Side-chain edits in a nanobody against an oyster protein

The target is a cartilage matrix protein-like protein from Ostreidae.

Target sequence: MMTWRPVFGLLVCVCHLAVSHGNDIQNKQCSHPMDIVFVLDGSESVTHQNFNKVKKFTTDIVDQFNIGFKDVRIGVIEFSTFIGTVIELGQVNNPSLLNFLISNISMSNVGTGTHKALKRMRDMFRERGRPEVPYIAVVITDGLSVSPYLTKEEARRVHQAGVVVFAVGIEGDKTFQTELEYISSSKDQALRVSDFDALPVNLSLSICSIAAPSSTPSTTVLTSSIIPDRIEN

Starting nanobody, numbered sequentially along the chain: EVQLLESGGGLVQPGGSLRLSCAASGRTDSILLMAWFRQAPGKERELVSEILINGGTKYADSVKGRFTISRDNSKNTLYLQMNSLKPEDTAVYYCNAQTLEGNIHDDYWGQGTLVTVSS

Predicted starting complex, target first:
Amino acid sequence: MMTWRPVFGLLVCVCHLAVSHGNDIQNKQCSHPMDIVFVLDGSESVTHQNFNKVKKFTTDIVDQFNIGFKDVRIGVIEFSTFIGTVIELGQVNNPSLLNFLISNISMSNVGTGTHKALKRMRDMFRERGRPEVPYIAVVITDGLSVSPYLTKEEARRVHQAGVVVFAVGIEGDKTFQTELEYISSSKDQALRVSDFDALPVNLSLSICSIAAPSSTPSTTVLTSSIIPDRIEN
Amino acid sequence: EVQLLESGGGLVQPGGSLRLSCAASGRTDSILLMAWFRQAPGKERELVSEILINGGTKYADSVKGRFTISRDNSKNTLYLQMNSLKPEDTAVYYCNAQTLEGNIHDDYWGQGTLVTVSS
């Protein structure tokens, strides 16, 4: 069940869109090339129950994309005080094996070193990212980092590196909206989850739209000798 | 290092059945997933079915309800039971194993076994 109170207009629009399209995403996985890194908060304050929901949420999102070396590539970082489990960006190109590995990530269950996780994610894009595709991060946390100042500073560096960041708040009595807004690329990309079942599809549509090529011709001539049909705009 | 050896291919009439086997040897304890792929003449290799170490299975839509993947861990052998075979199932069938040791993900492939469905 989802209420509109924790979701500003973005999720309401995405929810209505998903309802009107039915199950289209099951028939058309997003295959636009992009690099996506999930950053999963495994700190004690998240709890084992919620961490299991975080992993299911992650695999539900992964299922919406065509995973492959030339398509969508996935990286995963689990963190607490330090960096825990890492699946390197593009390391696993079989979607079933990827989801199996994600489902088996252990919760490190100590402090919340969010700034270290953000830095590791930025380094992963720098070291392994494809230069011609969009970079998207999905950071799933309760927003209770040990150093809000360092979290804000590292989030700024992530944004400056061109990474589009969605921050997803884990429901709990300690979820801190302010840090989610520091982490995300915009306030509208700082999301709180009241219903894990609906949000994966809606978020996946938002992510896929970032990578979709424009159907509207640009104001510049395409580099090919064929200028696409501007008559059909 | 994993070696894969397929067997069980052959000629069969439409509507018939075949059972493919893939014997795995070598460092089989690192295998997390095994799969069957097929490649028909002039087509790209496509996934037919896969089985995870935890027993989870997945099937291509074109074979659901007709094919069954299974694994006998005591024999390190992967099977594909193919029922209600159709001419479009004609292909070379390949066994695949995927391993993860540390951060290194590797694929291993068998040499393939030919299945022909023809009257």

All structures and outcomes here are computed predictions, and no binding has been measured.

1. Binder edits Q98F and L100V, both in CDR3, give much lower predicted affinity than the starting design, which remains the incumbent. Originally, Q98 rests against target N94 and L100 against target L101. Phenylalanine removes a polar amide and valine shortens a hydrophobic side chain, but the variant cannot be placed reliably on the target, so its new contacts are unknown.

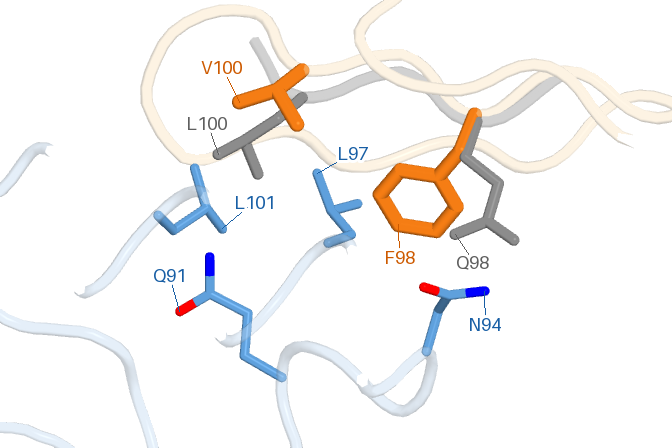
Q98F and L100V overlaid on the incumbent's pose near target Q91, N94, L97 and L101, with old side chains gray, new ones orange and target residues blue. Here and below, any dashes link polar atoms that lie close in one sampled model; the text goes by what most predictions agree on, which may be fewer bonds.

2. In CDR2, L52I and N54W are expected to hurt badly. Binder L52 and N54 both lie against F100, on a target helix. Branching nearer the backbone or adding a bulky indole may spoil the fit around that ring, though no dependable binding mode emerges to confirm it.

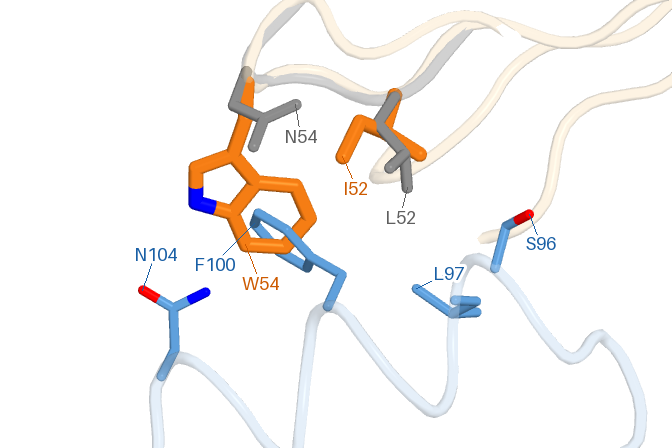
L52I and N54W overlaid near target S96, L97, F100 and N104.

3. With L33F in CDR1 and N103Y in CDR3, predicted affinity is far lower. Binder L33 touches target L97, while N103 has a backbone hydrogen bond with target Q91. The variant's placement is uncertain, and either new ring could be too large for its site.

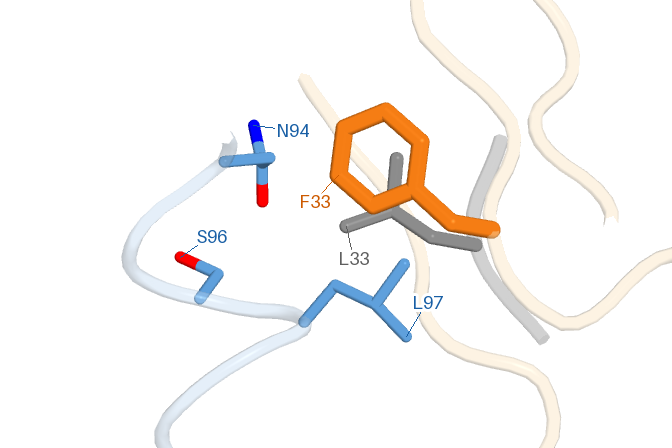
L33F near target N94, S96 and L97.

4. The CDR2 edits L52F, I53L and K58S sharply lower predicted affinity. Binder L52 and I53 meet target F100, whereas K58 only grazes target P95 and S96. The new contacts are unresolved, but keeping positions 52 and 53 hydrophobic is not enough to preserve the modelled interface.

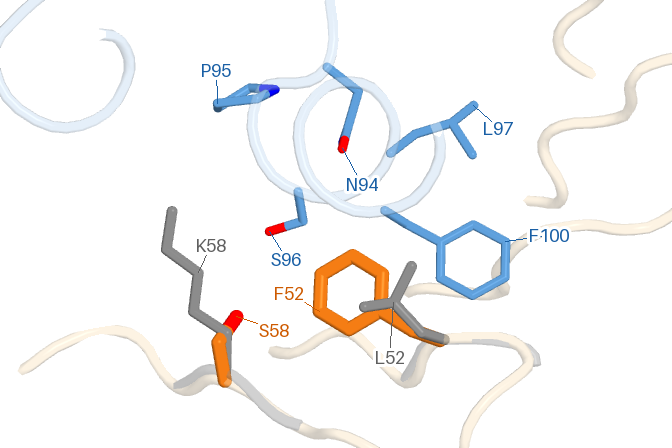
L52F and K58S overlaid near target P95, S96, L97 and F100.

5. Predicted affinity is lower with Q98Y and N103Q. The original residues contact target N94 and Q91, respectively, in a loop. Both replacements can form hydrogen bonds but need more room, a possible cause that the uncertain complex leaves open.

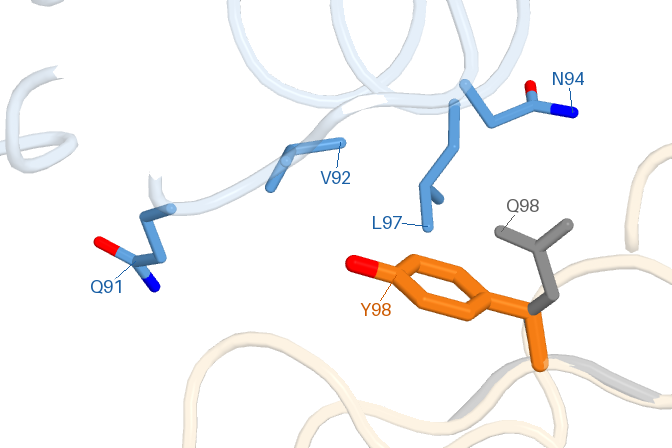
Q98Y overlaid near target Q91, V92, N94 and L97.

6. Pairing K58Y with H105L is expected to hurt greatly. Binder H105, in CDR3, hydrogen-bonds to the backbone of target Q91 and leans on target V92 and L97. A leucine side chain cannot supply that bond. Without a trustworthy placement, however, added bulk at peripheral position 58 cannot be ruled out as the cause.

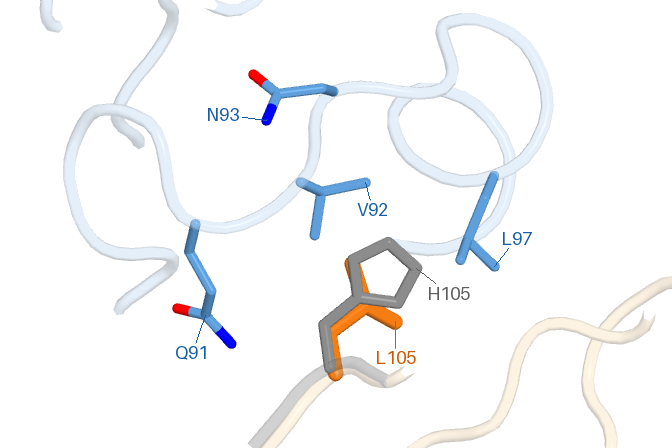
H105L overlaid near target Q91, V92, N93 and L97.

7. E50S and N54K leave predicted affinity much lower. Binder E50, in CDR2, hydrogen-bonds to target N94 and S96, and serine is probably too short to reach both. Lysine would meanwhile bring a charge beside target F100. Both explanations rest on the incumbent alone, since the variant does not dock convincingly.

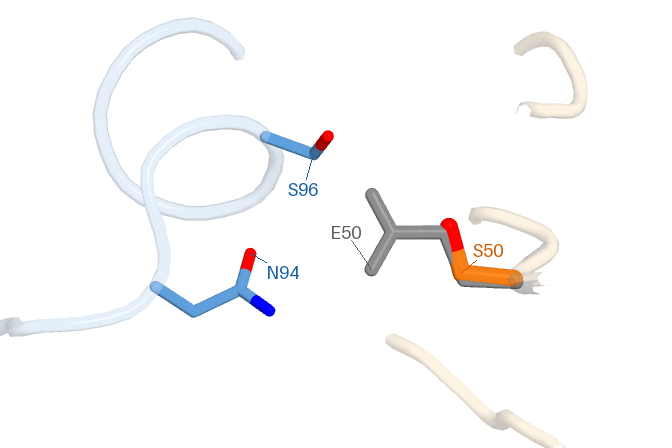
E50S overlaid near target N94 and S96.

8. L32Y and L52F together bring a large drop in predicted affinity. Binder L32, in CDR1, contacts target L97, and L52 contacts target F100. The leucines may fit this hydrophobic helix face better than larger, rigid rings, although where the rings would sit is unclear.

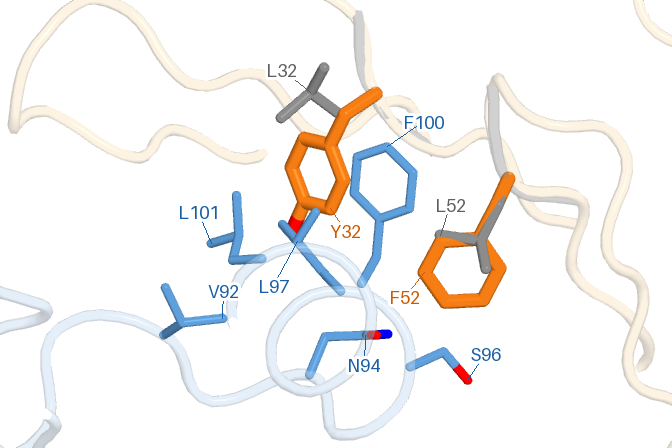
L32Y and L52F overlaid near target V92, L97, F100 and L101.

9. Combining E50S with L52P is expected to hurt severely. The binder gives up the carboxylate that bonds to target N94 and S96, along with the leucine against target F100. Proline may also distort the CDR2 backbone. No reliable complex is available to separate these effects.

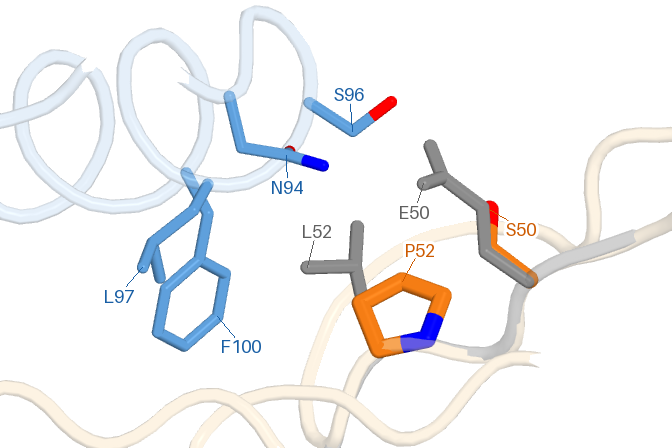
E50S and L52P overlaid near target N94, S96, L97 and F100.

10. For L33V, E50D and L100D, predicted affinity is far lower. All three side chains shorten, which could pull position 33 away from target L97 and the acid at 50 away from target N94 and S96. Binder D100 would also put a charge beside hydrophobic target L101. The variant's geometry remains unsettled.

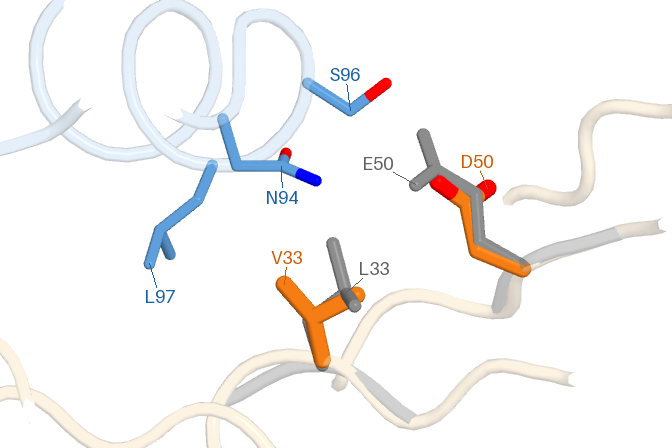
L33V and E50D overlaid near target N94, S96 and L97.

11. The CDR3 edits Q98W, E101D and H105Y give higher predicted affinity, and this variant becomes the incumbent. Where Q98 met only target N94, W98 spreads across target V92, N93, N94 and L97. Y105 loses the histidine's hydrogen bond and its contact with target L97, lying instead against target Q91, V92 and L101. Binder L100 no longer meets target L101, and binder position 101 has no steady contact before or after. Broader aromatic coverage plausibly outweighs the losses, though no single edit can be credited.

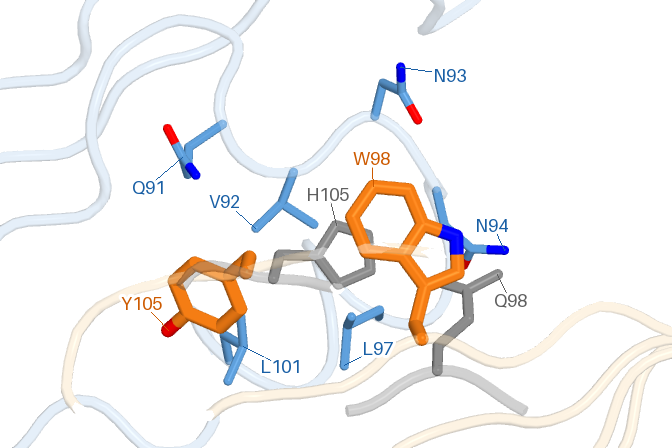
Q98W and H105Y with target Q91, V92, N93, N94, L97 and L101.

12. Against the new incumbent, W98Y and Y105Q are expected to hurt substantially. Binder Y98 keeps target N94 and L97 but loses V92 and N93. Q105 merely brushes target Q91, V92 and N93 and no longer reaches L101. The smaller side chains seem to leave too much of the target loop uncovered.

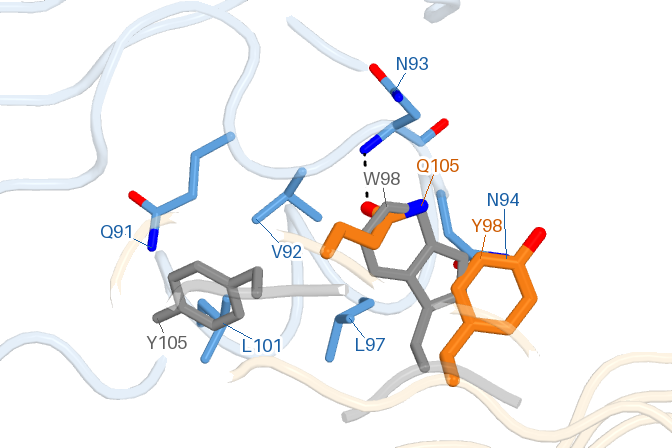
W98Y and Y105Q with target Q91, V92, N93, N94, L97 and L101.

13. Predicted affinity falls steeply with L33Y and Y105N. In the incumbent, L33 sits against target N94 and L97, where tyrosine may be crowded. Asparagine probably cannot span target Q91, V92 and L101 as Y105 does. The variant's own contacts cannot be assigned.

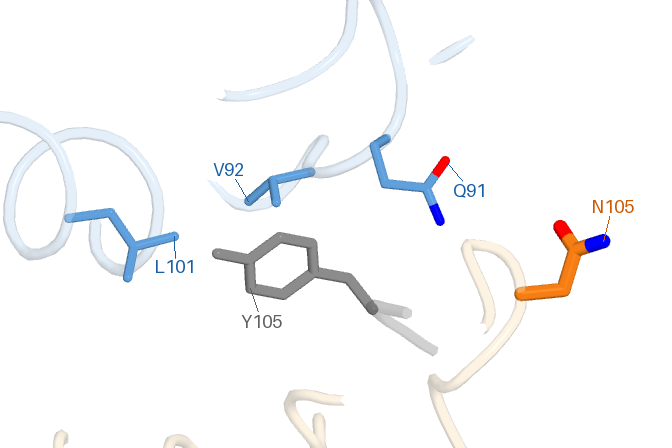
Y105N overlaid near target Q91, V92 and L101.

14. T99S and I104E, in CDR3, are expected to help, and both are carried forward. Position 99 makes no steady target contact with either side chain, and position 104 only skims target Q91 in both designs. The contacts do not explain the gain.

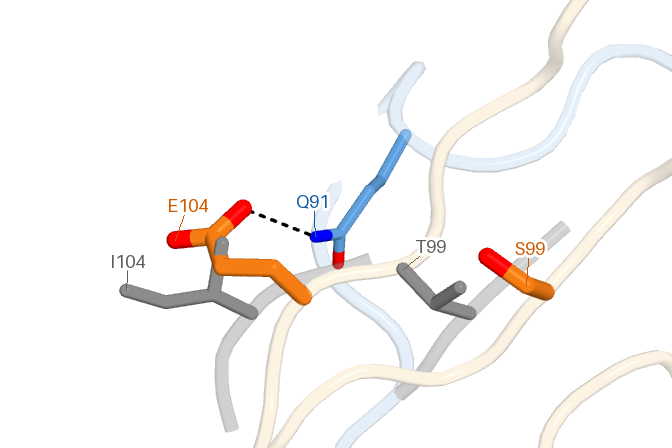
T99S and I104E with target Q91.

15. W98Y with the reversal E104I lowers predicted affinity. Tyrosine again keeps target N94 and L97 while giving up V92 and N93, and binder L33 also loses target N94. I104 lacks even the glutamate's light touch on target Q91. This is consistent with a preference for tryptophan at 98, though the reversal may contribute.

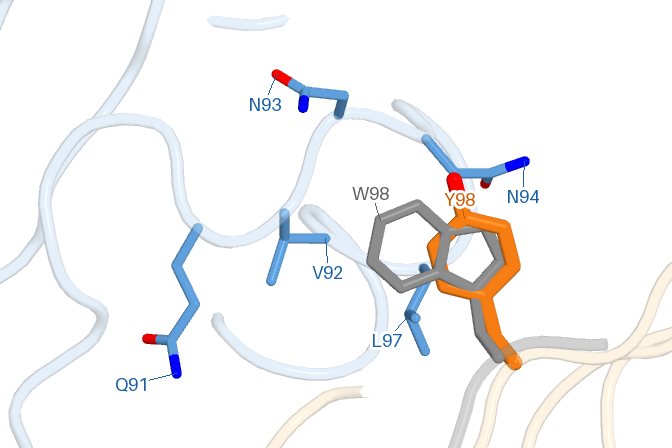
W98Y with target Q91, V92, N93, N94 and L97.

16. With D106S and D107E in CDR3, predicted affinity is higher, and the incumbent takes both edits. Neither aspartate steadily contacts the target, nor does S106, while the longer E107 just reaches target N93. So faint a contact is not a convincing explanation by itself.

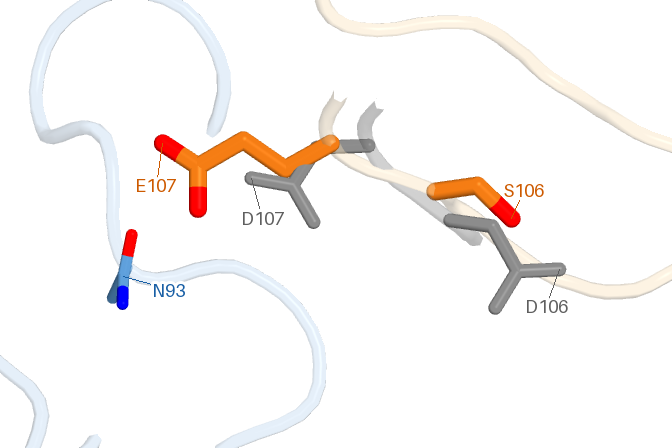
D106S and D107E with target N93.

The best design comes from trial 16 and carries Q98W, T99S, E101D, I104E, H105Y, D106S and D107E. Its interface is confidently modelled, and its predicted affinity is much higher than that of the starting design.

Final sequence: EVQLLESGGGLVQPGGSLRLSCAASGRTDSILLMAWFRQAPGKERELVSEILINGGTKYADSVKGRFTISRDNSKNTLYLQMNSLKPEDTAVYYCNAWSLDGNEYSEYWGQGTLVTVSS

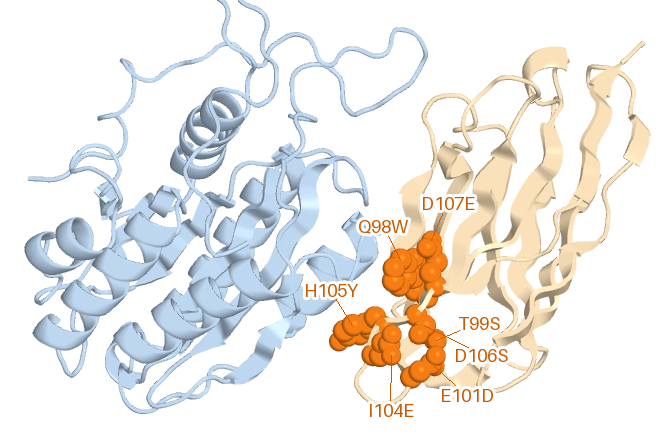
The final complex, with the target pale blue, the binder pale orange and side chains that differ from the start as orange spheres.

Against this target, the predictions favor large aromatic side chains at binder positions 98 and 105. Tryptophan at 98 covers target V92, N93, N94 and L97, while tyrosine at 105 bridges target Q91 and V92 in the loop and L101 on the helix. They also favor keeping glutamate at 50 for hydrogen bonds to target N94 and S96, leucines at 32 and 33 against target L97, and L52, I53 and N54 around target F100. Serines at binder positions 99 and 106 and acids at 101, 104 and 107 accompany the gains but make little or no contact.

The edits to avoid are those that shorten E50, put aromatic rings at 32, 33, 52 or 54, otherwise reshape the group around target F100, or shrink W98 and Y105. Because every trial combines edits, each of these preferences is an inference from grouped changes.